# Mutating an antibody Fv against a putative Serratia bacteriophage protein

The target is a putative bacteriophage protein from Serratia, possibly a single domain of it: MSMSNIQLKLKRRCDFADMFVAGAFSKVVATKNDKGRWQLFGLSTAGNMAVFVEKARGDVREWSGLDYLAKFCANIGIEKWEVHARIK

Starting Fv, with VH and VL each numbered sequentially: VH: EVQLLESGGGLVQPGGSLRLSCAASGFTSDDAIMSWVRQAPGKGLEWVSTIGIDGITTYDAESVKGRFTISRDNSKNTLYLQMNSLRAEDTAVYYCAKFDVLKYLTGNYEDFDPWGQGTLVTVSS VL: QSALTQPRSVSGSPGQSVTISCTGTRSDFGDDNGLSWYQQHPGKAPKVIIYDASERPSGVPDRFSGSKSGNTASLTISGLQAEDEADYYCSADGDGKMLFGGGTKVTVL

Here is the predicted structure of the unmutated complex.
Amino acid sequence: MSMSNIQLKLKRRCDFADMFVAGAFSKVVATKNDKGRWQLFGLSTAGNMAVFVEKARGDVREWSGLDYLAKFCANIGIEKWEVHARIK
Amino acid sequence: EVQLLESGGGLVQPGGSLRLSCAASGFTSDDAIMSWVRQAPGKGLEWVSTIGIDGITTYDAESVKGRFTISRDNSKNTLYLQMNSLRAEDTAVYYCAKFDVLKYLTGNYEDFDPWGQGTLVTVSS
Amino acid sequence: QSALTQPRSVSGSPGQSVTISCTGTRSDFGDDNGLSWYQQHPGKAPKVIIYDASERPSGVPDRFSGSKSGNTASLTISGLQAEDEADYYCSADGDGKMLFGGGTKVTVL
């Protein structure tokens, strides 16, 4: 995108949590991928970087339901996060 | 649909100042990166400045650094460009552009928001 | 400051294909930099016709195609039509700055 180069980064749970605690994200957002599974990312304060939660093998971590994702967020101290449903 | 409208252009002497505005209307979100791009008469496009969604992180072209200040007021859906120490080479049509980051990242991306139609700034004695 | 390099003009007859090149440095075309193409008709604002090097926004005809290899990007207009006569700009966006090419005028003969 010419006007917005969004850098995509992957961080494992602990690094993701550390970034959150450090105030790196303006939002934490849950979104569905093409397979209908949930992914979680933090959007940088400037909006030019999105950090996805990584599973141990270098892939983006997925959740099958928002209940599981809510438990993940609670366990790392994220009290407010957004759900953006895919509308097509 | 989002519409962008630039205003505040006009004739100004070298060394003078102007403040440009860009009003966004229609359904918008605060999660957009916004930019100014200018075009001198008969010339190509030149990036001027960009501001992040936080309203704090800014990037300026070297040709305007220290003279122009980009800012935004998300409560009014408005982007600004304060232009100081204007020079003849700043004469251009100034365009406003907006990129909705969350729509892009969440797969709700359908069309690009159109640029505004521009506002003319003429710096001449 | 550093501009992307485009030819000044290209031309073709209706139905033919034209290709516009866009060349920058490695830093201009870094791994994370966005690459877009803009079309501008006289007196009008530019509009995006290619983003992410090769993707078309909704409503852009499939005769417009883009590619990128190394430090060079290309826009190809196949099946050239009269309304394709316009100025075309490439843009590289990243690393806290945005670059435009000098623009290419496409003439339909």
């Amino acid at each position: 995108m010419s006007m917005s180069n969004i850098q995509l980064k992957l961080k494992r749970r602990c690094d993701f949590a550390d970034m959150f605690v450090a105030g790196a994200f303006s939002k934490v957002v849950a979104t569905k991928n093409d397979k209908g599974r949930w992914q979680l990312f933090g959007l940088s304060t400037a909006g030019n970087m999105a950090v996805f939660v990584e599973k141990a093998r270098g892939d983006v971590r997925e959740w099958s339901g928002l209940d599981y994702l809510a438990k993940f967020c609670a366990n790392i101290g994220i009290e407010k996060w957004e759900v953006h449903a895919r509308i097509k | 649909e989002v519409q962008l409208l630039e205003s505040g252009g006009g004739l100004v002497q070298p060394g003078g100042s102007l403040r440009l505005s860009c009003a966004a209307s229609g359904f918008t979100s605060d999660d957009a990166i916004m930019s100014w791009v200018r075009q001198a008469p008969g010339k190509g496009l030149e990036w001027v400045s960009t501001i992040g969604i936080d309203g704090i992180t800014t990037y300026d072209a070297e040709s305007v650094k220290g003279r122009f200040t980009i800012s935004r007021d998300n409560s009014k859906n408005t982007l600004y460009l304060q232009m100081n120490s204007l020079r003849a080479e700043d004469t251009a049509v100034y365009y406003c552009a907006k990129f909705d980051v969350l729509k892009y990242l969440t797969g709700n991306y359908e069309d690009f928001d159109p640029w505004g139609q521009g506002t003319l700034v003429t710096v001449s004695s | 400051q550093s501009a992307l390099t485009q030819p000044r003009s290209v031309s073709g007859s209706p139905g033919q294909s034209v290709t516009i090149s866009c060349t920058g440095t490695r830093s201009d075309f870094g791994d994370d930099n966005g690459l877009s193409w803009y079309q501008q008709h006289p007196g009008k604002a530019p509009k995006v016709i290619i983003y992410d090097a090769s993707e078309r926004p909704s409503g852009v005809p499939d005769r417009f195609s883009g590619s990128k290899s190394g430090n060079t990007a290309s826009l190809t207009i196949s099946g050239l039509q009269a309304e394709d006569e316009a100025d075309y700009y490439c843009s590289a966006d990243g690393d806290g700055k945005m670059l435009f090419g000098g623009g290419t005028k496409v003439t339909v003969l």

All structures and changes in binding described here come from computation, not from measurement.

## Round 1

VH S35N/I53N/T106S with VL D93R ranks far lower than the starting sequence and is dropped. In the parent, VH I53 rests against target L43 and T45–G47, VH T106 against target T31, F41 and H84, and VL D93 against target S2–S4. VH S35 only grazes target M3. The variant has no reliable pose. Losing nonpolar surface at VH 53 and 106 may contribute, but the mutations cannot be separated.

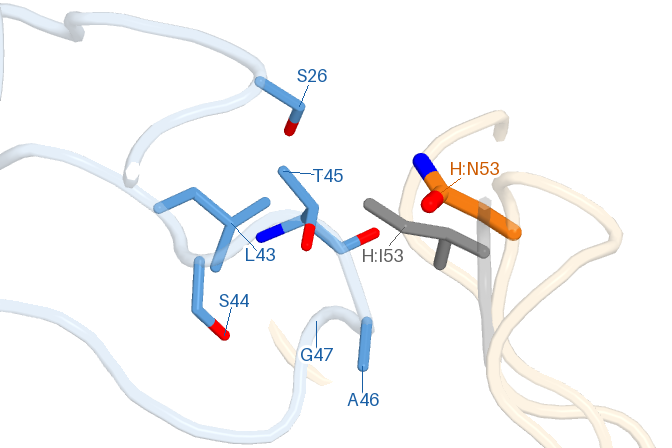
VH I53N laid onto the parent's pose near target L43 and T45–G47, with the old side chain gray, the new one orange and target residues blue. Dashes in these pictures mark polar contacts in a single prediction; some don't hold up in repeat predictions, and the text doesn't count them.

## Round 2

For VH F99S/V101G with VL N33A, the predicted effect is strongly negative, and the model cannot place the Fv with confidence. In the parent, VH F99 covers target M1, M3 and I6, and VH V101 meets target I6 and L43, while VL N33 is peripheral. Serine and glycine probably leave too little side chain to bury this hydrophobic patch.

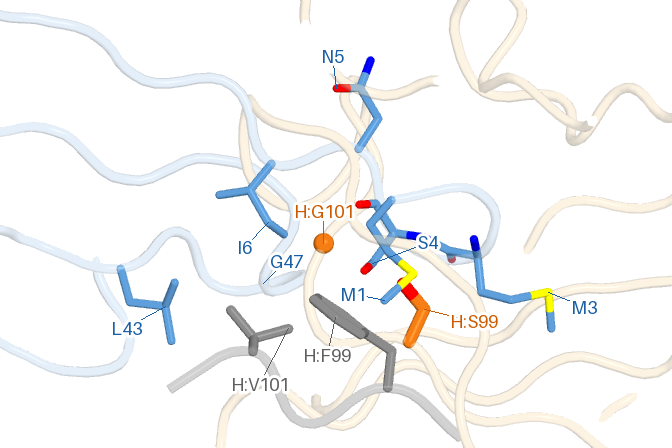
VH F99S/V101G laid onto the parent's pose near target M1, M3, I6 and L43.

## Round 3

VH G52A ranks worse. The glycine hardly reaches target A46, whereas alanine packs against it. However, VH T57 loses target A46, VH Y59 loses its hydrogen bond to target N48, and VH V101 leaves target L43. Even a methyl group seems to crowd CDR-H2, costing more than it adds.

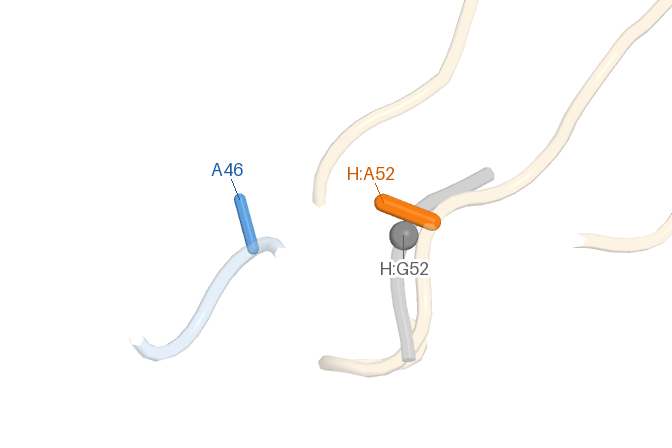
VH G52A beside target A46.

## Round 4

VH I53L ranks about level with the parent sequence, which is retained. Leucine keeps the backbone hydrogen bond to target A46 and the packing on A46 and G47, but gives up L43 and T45. VH D31 also loses packing on target K27, and VL D93 its hydrogen bond to target S4. A similarly sized hydrophobic side chain appears to be an adequate substitute.

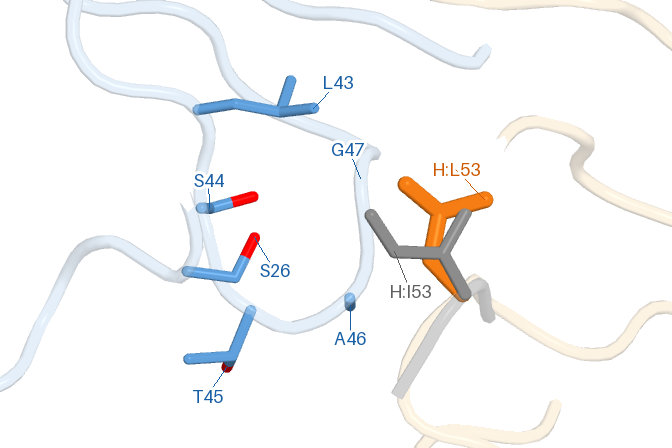
VH I53L beside target L43 and T45–G47.

## Round 5

VH S35G/I53S with VL D32A is inferior by the score. VH S53 hydrogen-bonds to the backbone of target A46 and G47, but the isoleucine's packing is gone. The other mutated positions have little target contact. VH D31 and I33 gain packing, while VH Y59 and N108 lose hydrogen bonds and VH T106 leaves target F41. An extra polar bond at VH 53 may be poor compensation for nonpolar bulk.

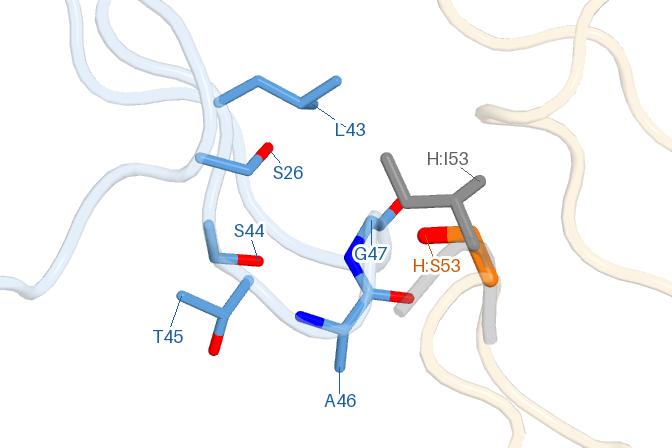
VH I53S beside target L43 and T45–G47.

## Round 6

VH I53N/F112T with VL M98Y ranks lower. VH N53 retains only the backbone bond to target A46, and VH 112 loses its faint contact with target M1. VL Y98 adds target M1 to its contact with M3, and VL Y38 gains a hydrogen bond to target S2. With rounds 1 and 5, this suggests that VH 53 prefers a hydrophobic residue, although no polar replacement is tested alone.

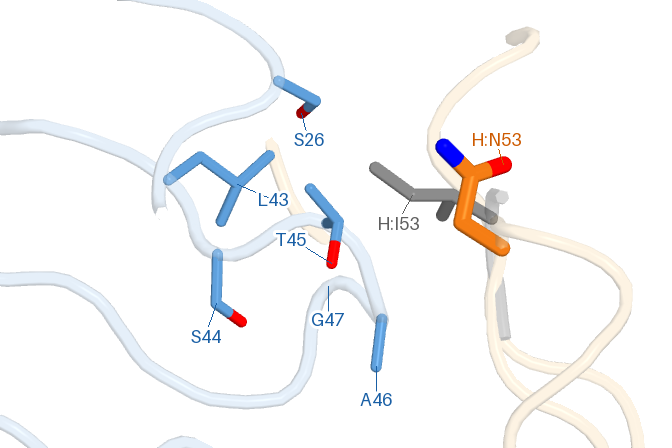
VH I53N beside target L43 and T45–G47.

## Round 7

The predicted effect of VH D31L/Y59V/F112Y with VL S36T is negative. VH L31 packs against target K27, L43 and H84 but cannot form the aspartate's salt bridge to K27. VH V59 touches target M1 in place of the tyrosine's hydrogen bond to N48, and the other mutated positions remain marginal. The pose shifts, separating VH L102 from target K27 and VH T106 from target F41. The lost polar interactions may have helped orient the Fv.

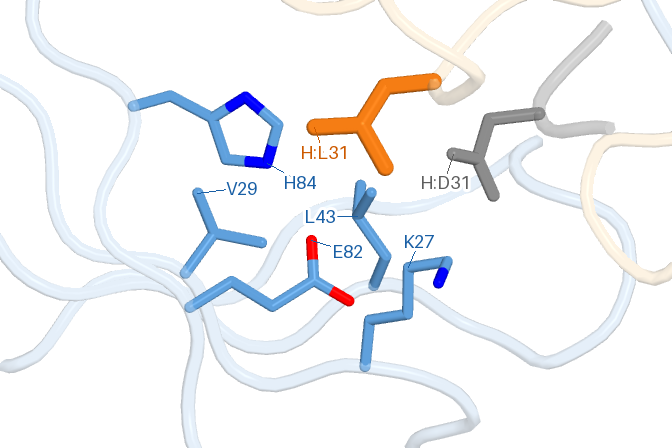
VH D31L beside target K27, L43 and H84.

## Round 8

VH D54P/L102E with VL G34L/G94D ranks far worse and yields no dependable pose. In the parent, VH D54 makes a backbone hydrogen bond with target T45, and VH L102 lies against target K27, F41, L43 and H84. Proline restricts the backbone, and glutamate brings charge to a largely nonpolar site. Either could be responsible, as could enlarging the VL glycines near target N5.

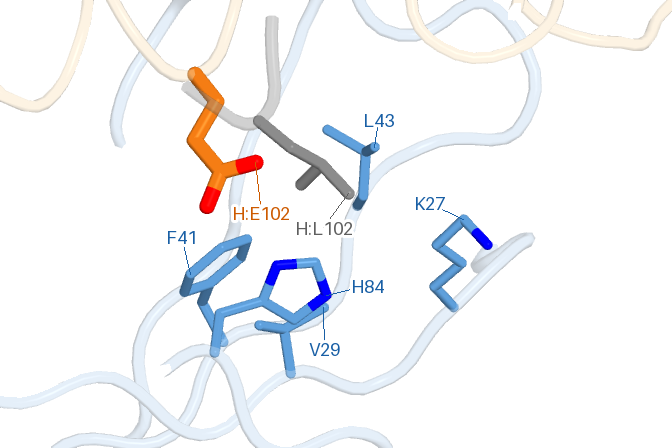
VH L102E laid onto the parent's pose near target K27, F41, L43 and H84.

## Round 9

VH I33L/L102Y/L105I/F112E leaves the score essentially unchanged and is not carried forward. VH Y102 keeps target F41, L43 and H84 and hydrogen-bonds to K27. VH I105 keeps the leucine's contacts with target I6, F41 and A50 and reaches L8 and F52. VH L33 packs more closely on target G47 and N48, while VH E112 makes no stable contact. Packing lost by VH D31, D54 and F99 may offset these gains.

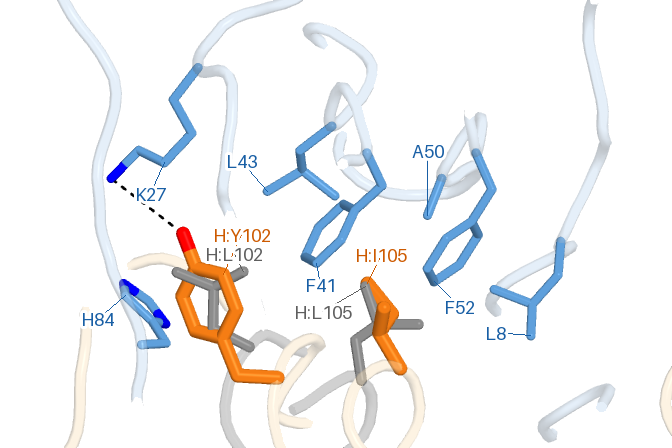
VH L102Y/L105I beside target L8, K27, F41, A50, F52 and H84.

## Round 10

VH L105K/F112N with VL D32W/S36Q is markedly inferior by the score. VH K105 keeps target F41 but loses I6 and A50. VL Q36 now packs on target M3, and the other new side chains make no lasting contact. The pose moves, and hydrogen bonds from VH N108 and VL D93 disappear. A charged lysine in the hydrophobic site around VH 105 is a plausible cause.

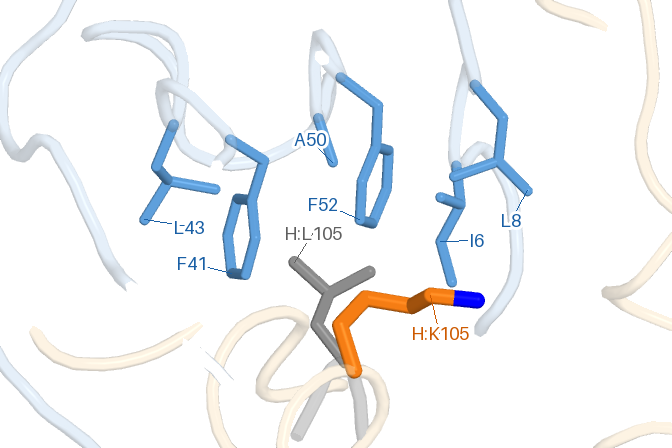
VH L105K beside target I6, F41 and A50.

## Round 11

VH D54N/L105V/G107D ranks much lower, with no trustworthy pose. Valine may be too short to span target I6, F41 and A50 as leucine and isoleucine do. The variant also removes a charge beside target T45 and replaces a flexible glycine near target R86 and K88, so the cause remains open.

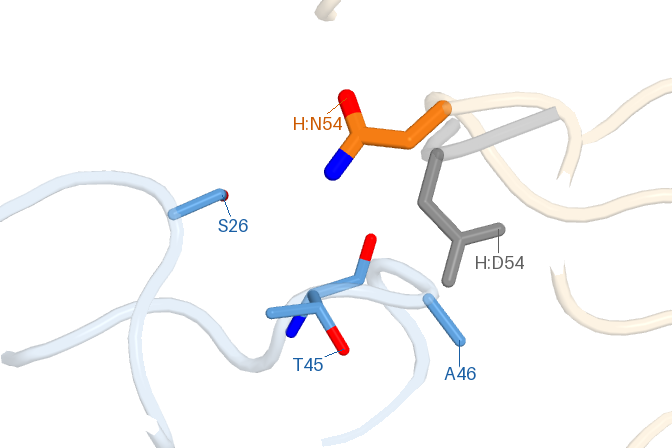
VH D54N laid onto the parent's pose near target T45 and A46.

## Round 12

VL G96W ranks higher and becomes the parent sequence. The glycine has no stable target contact, whereas tryptophan packs against target A46 and N48. VH Y59 loses its hydrogen bond to target N48, but the surface covered by the large ring apparently outweighs that loss. Here the gain belongs to a single mutation.

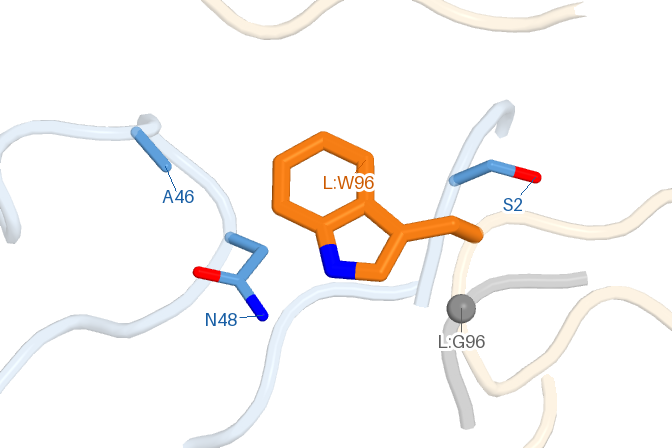
VL G96W beside target A46 and N48.

## Round 13

VH Y104L/L105Q with VL G34V has a strongly negative predicted effect, and its pose is uncertain. In the parent, VH Y104 packs on target I6, and VL G34 just brushes target M1 and S4. Glutamine, like lysine in round 10, probably suits the hydrophobic surroundings of VH 105 poorly, though losing the neighboring aromatic ring could also matter.

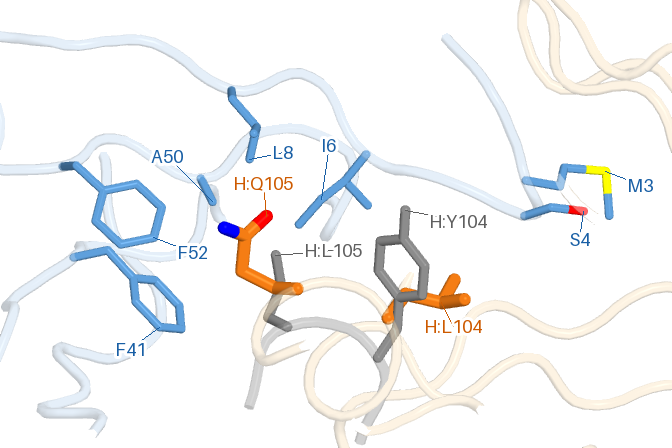
VH Y104L/L105Q near target I6, F41 and A50.

## Round 14

VL D32T makes no appreciable difference to the ranking, so the parent sequence stays. Neither aspartate nor threonine holds a contact with the target, which suggests that this charge contributes little.

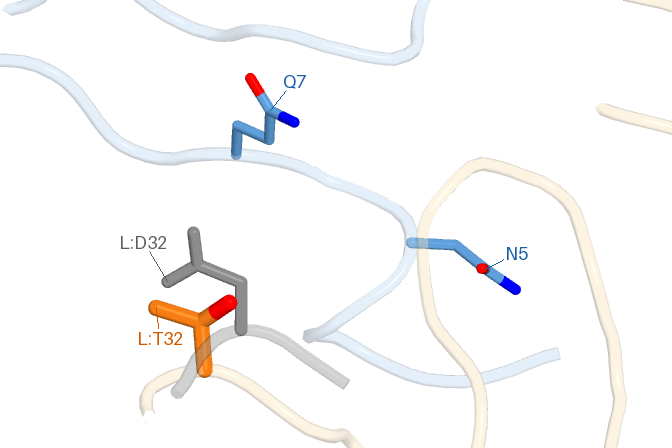
VL D32T near target N5 and Q7.

## Round 15

VH D31N/D113I with VL D31G/D93A is superior by the score and becomes the parent sequence. VH N31 still packs on target K27, without the salt bridge, so that charge pair appears dispensable. VL 93, which touches target M1 in the parent, now packs on target S4. VH 113 and VL 31 have no stable contact before or after. Every mutation removes an aspartate, so reduced negative charge may help, but the contacts do not single out a cause.

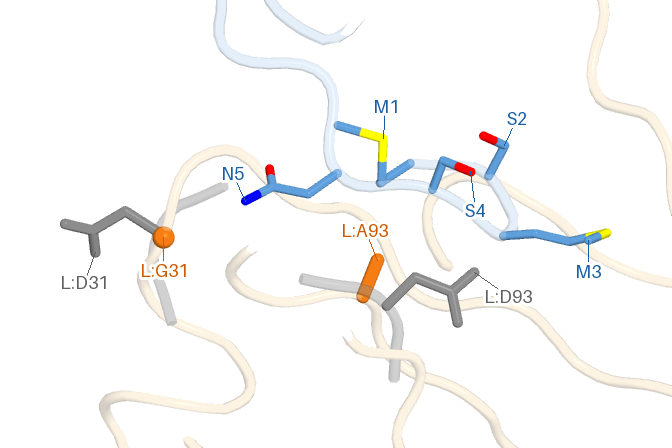
VL D31G/D93A near target M1–N5.

## Round 16

VH G52A/D54R/L102F with VL D32M ranks far worse and produces no convincing pose. VH G52A is already unfavorable alone, and arginine adds bulk and reverses the charge beside target T45 and A46. In the parent, VH L102 contacts target K27, V29, F41 and H84. Since tyrosine is tolerated there in round 9, an aromatic ring alone is an unlikely explanation.

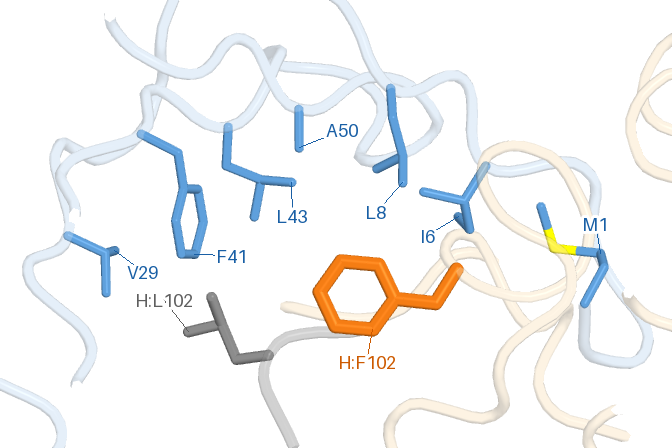
VH L102F laid onto the parent's pose near target V29, F41 and L43.

## Round 17

VH T28N/M34E with VL G94T ranks better and is kept. Neither VH position holds a target contact, and VL 94 only skims target N5 before and after. Elsewhere, VH I53 regains target L43, while VH N31 loses packing on target K27 and VH L102 on target F41. These contacts do not explain the gain.

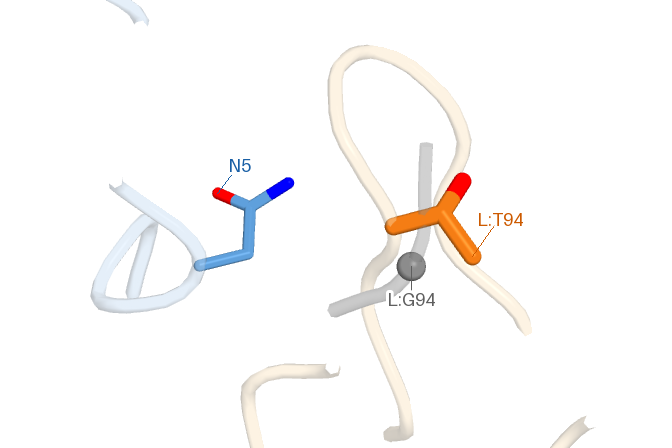
VL G94T beside target N5.

## What the target wants from a binder

The best design combines rounds 12, 15 and 17, ranks far higher than the start and has a confidently predicted interface: VH: EVQLLESGGGLVQPGGSLRLSCAASGFNSDNAIESWVRQAPGKGLEWVSTIGIDGITTYDAESVKGRFTISRDNSKNTLYLQMNSLRAEDTAVYYCAKFDVLKYLTGNYEDFIPWGQGTLVTVSS VL: QSALTQPRSVSGSPGQSVTISCTGTRSDFGGDNGLSWYQQHPGKAPKVIIYDASERPSGVPDRFSGSKSGNTASLTISGLQAEDEADYYCSAATDWKMLFGGGTKVTVL

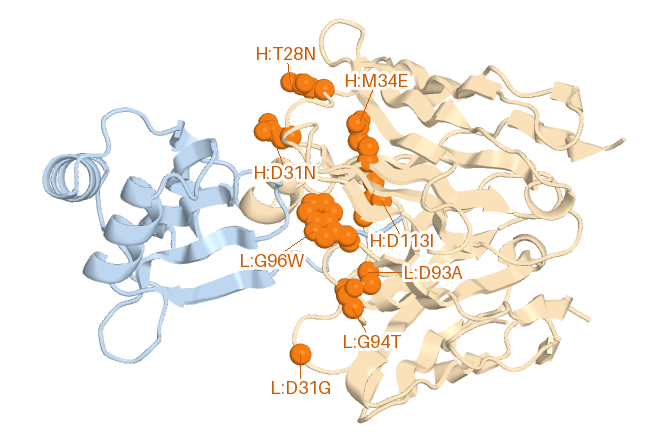
The final complex, with the target pale blue, the Fv pale orange and side chains that differ from the start as orange spheres.

The predictions favor a largely hydrophobic CDR-H3. VH F99, V101 and Y104 gather around target I6, while VH L102, L105 and T106 cover the strand residues V29, T31, F41, A50 and H84. Leucine or isoleucine suits VH 105, and leucine or tyrosine suits VH 102. Variants that shrink these side chains or add charge rank poorly, though always alongside other mutations.

At the target's T45–N48 loop, the predictions favor glycine at VH 52, isoleucine or leucine at VH 53 with its backbone bond to target A46, and tryptophan at VL 96. VH D54 is safest left alone, since every variant that changes it ranks far lower.

Polar contacts line the edges. VH N31 hydrogen-bonds to target K27, VL D52 to target S4, and the backbone of VL D95 to target N5. The starting salt bridge is not required for a higher rank.

The main things to avoid, by these predictions, are crowding VH 52, making VH 53 or 105 polar, and stripping the hydrophobic side chains from around target I6.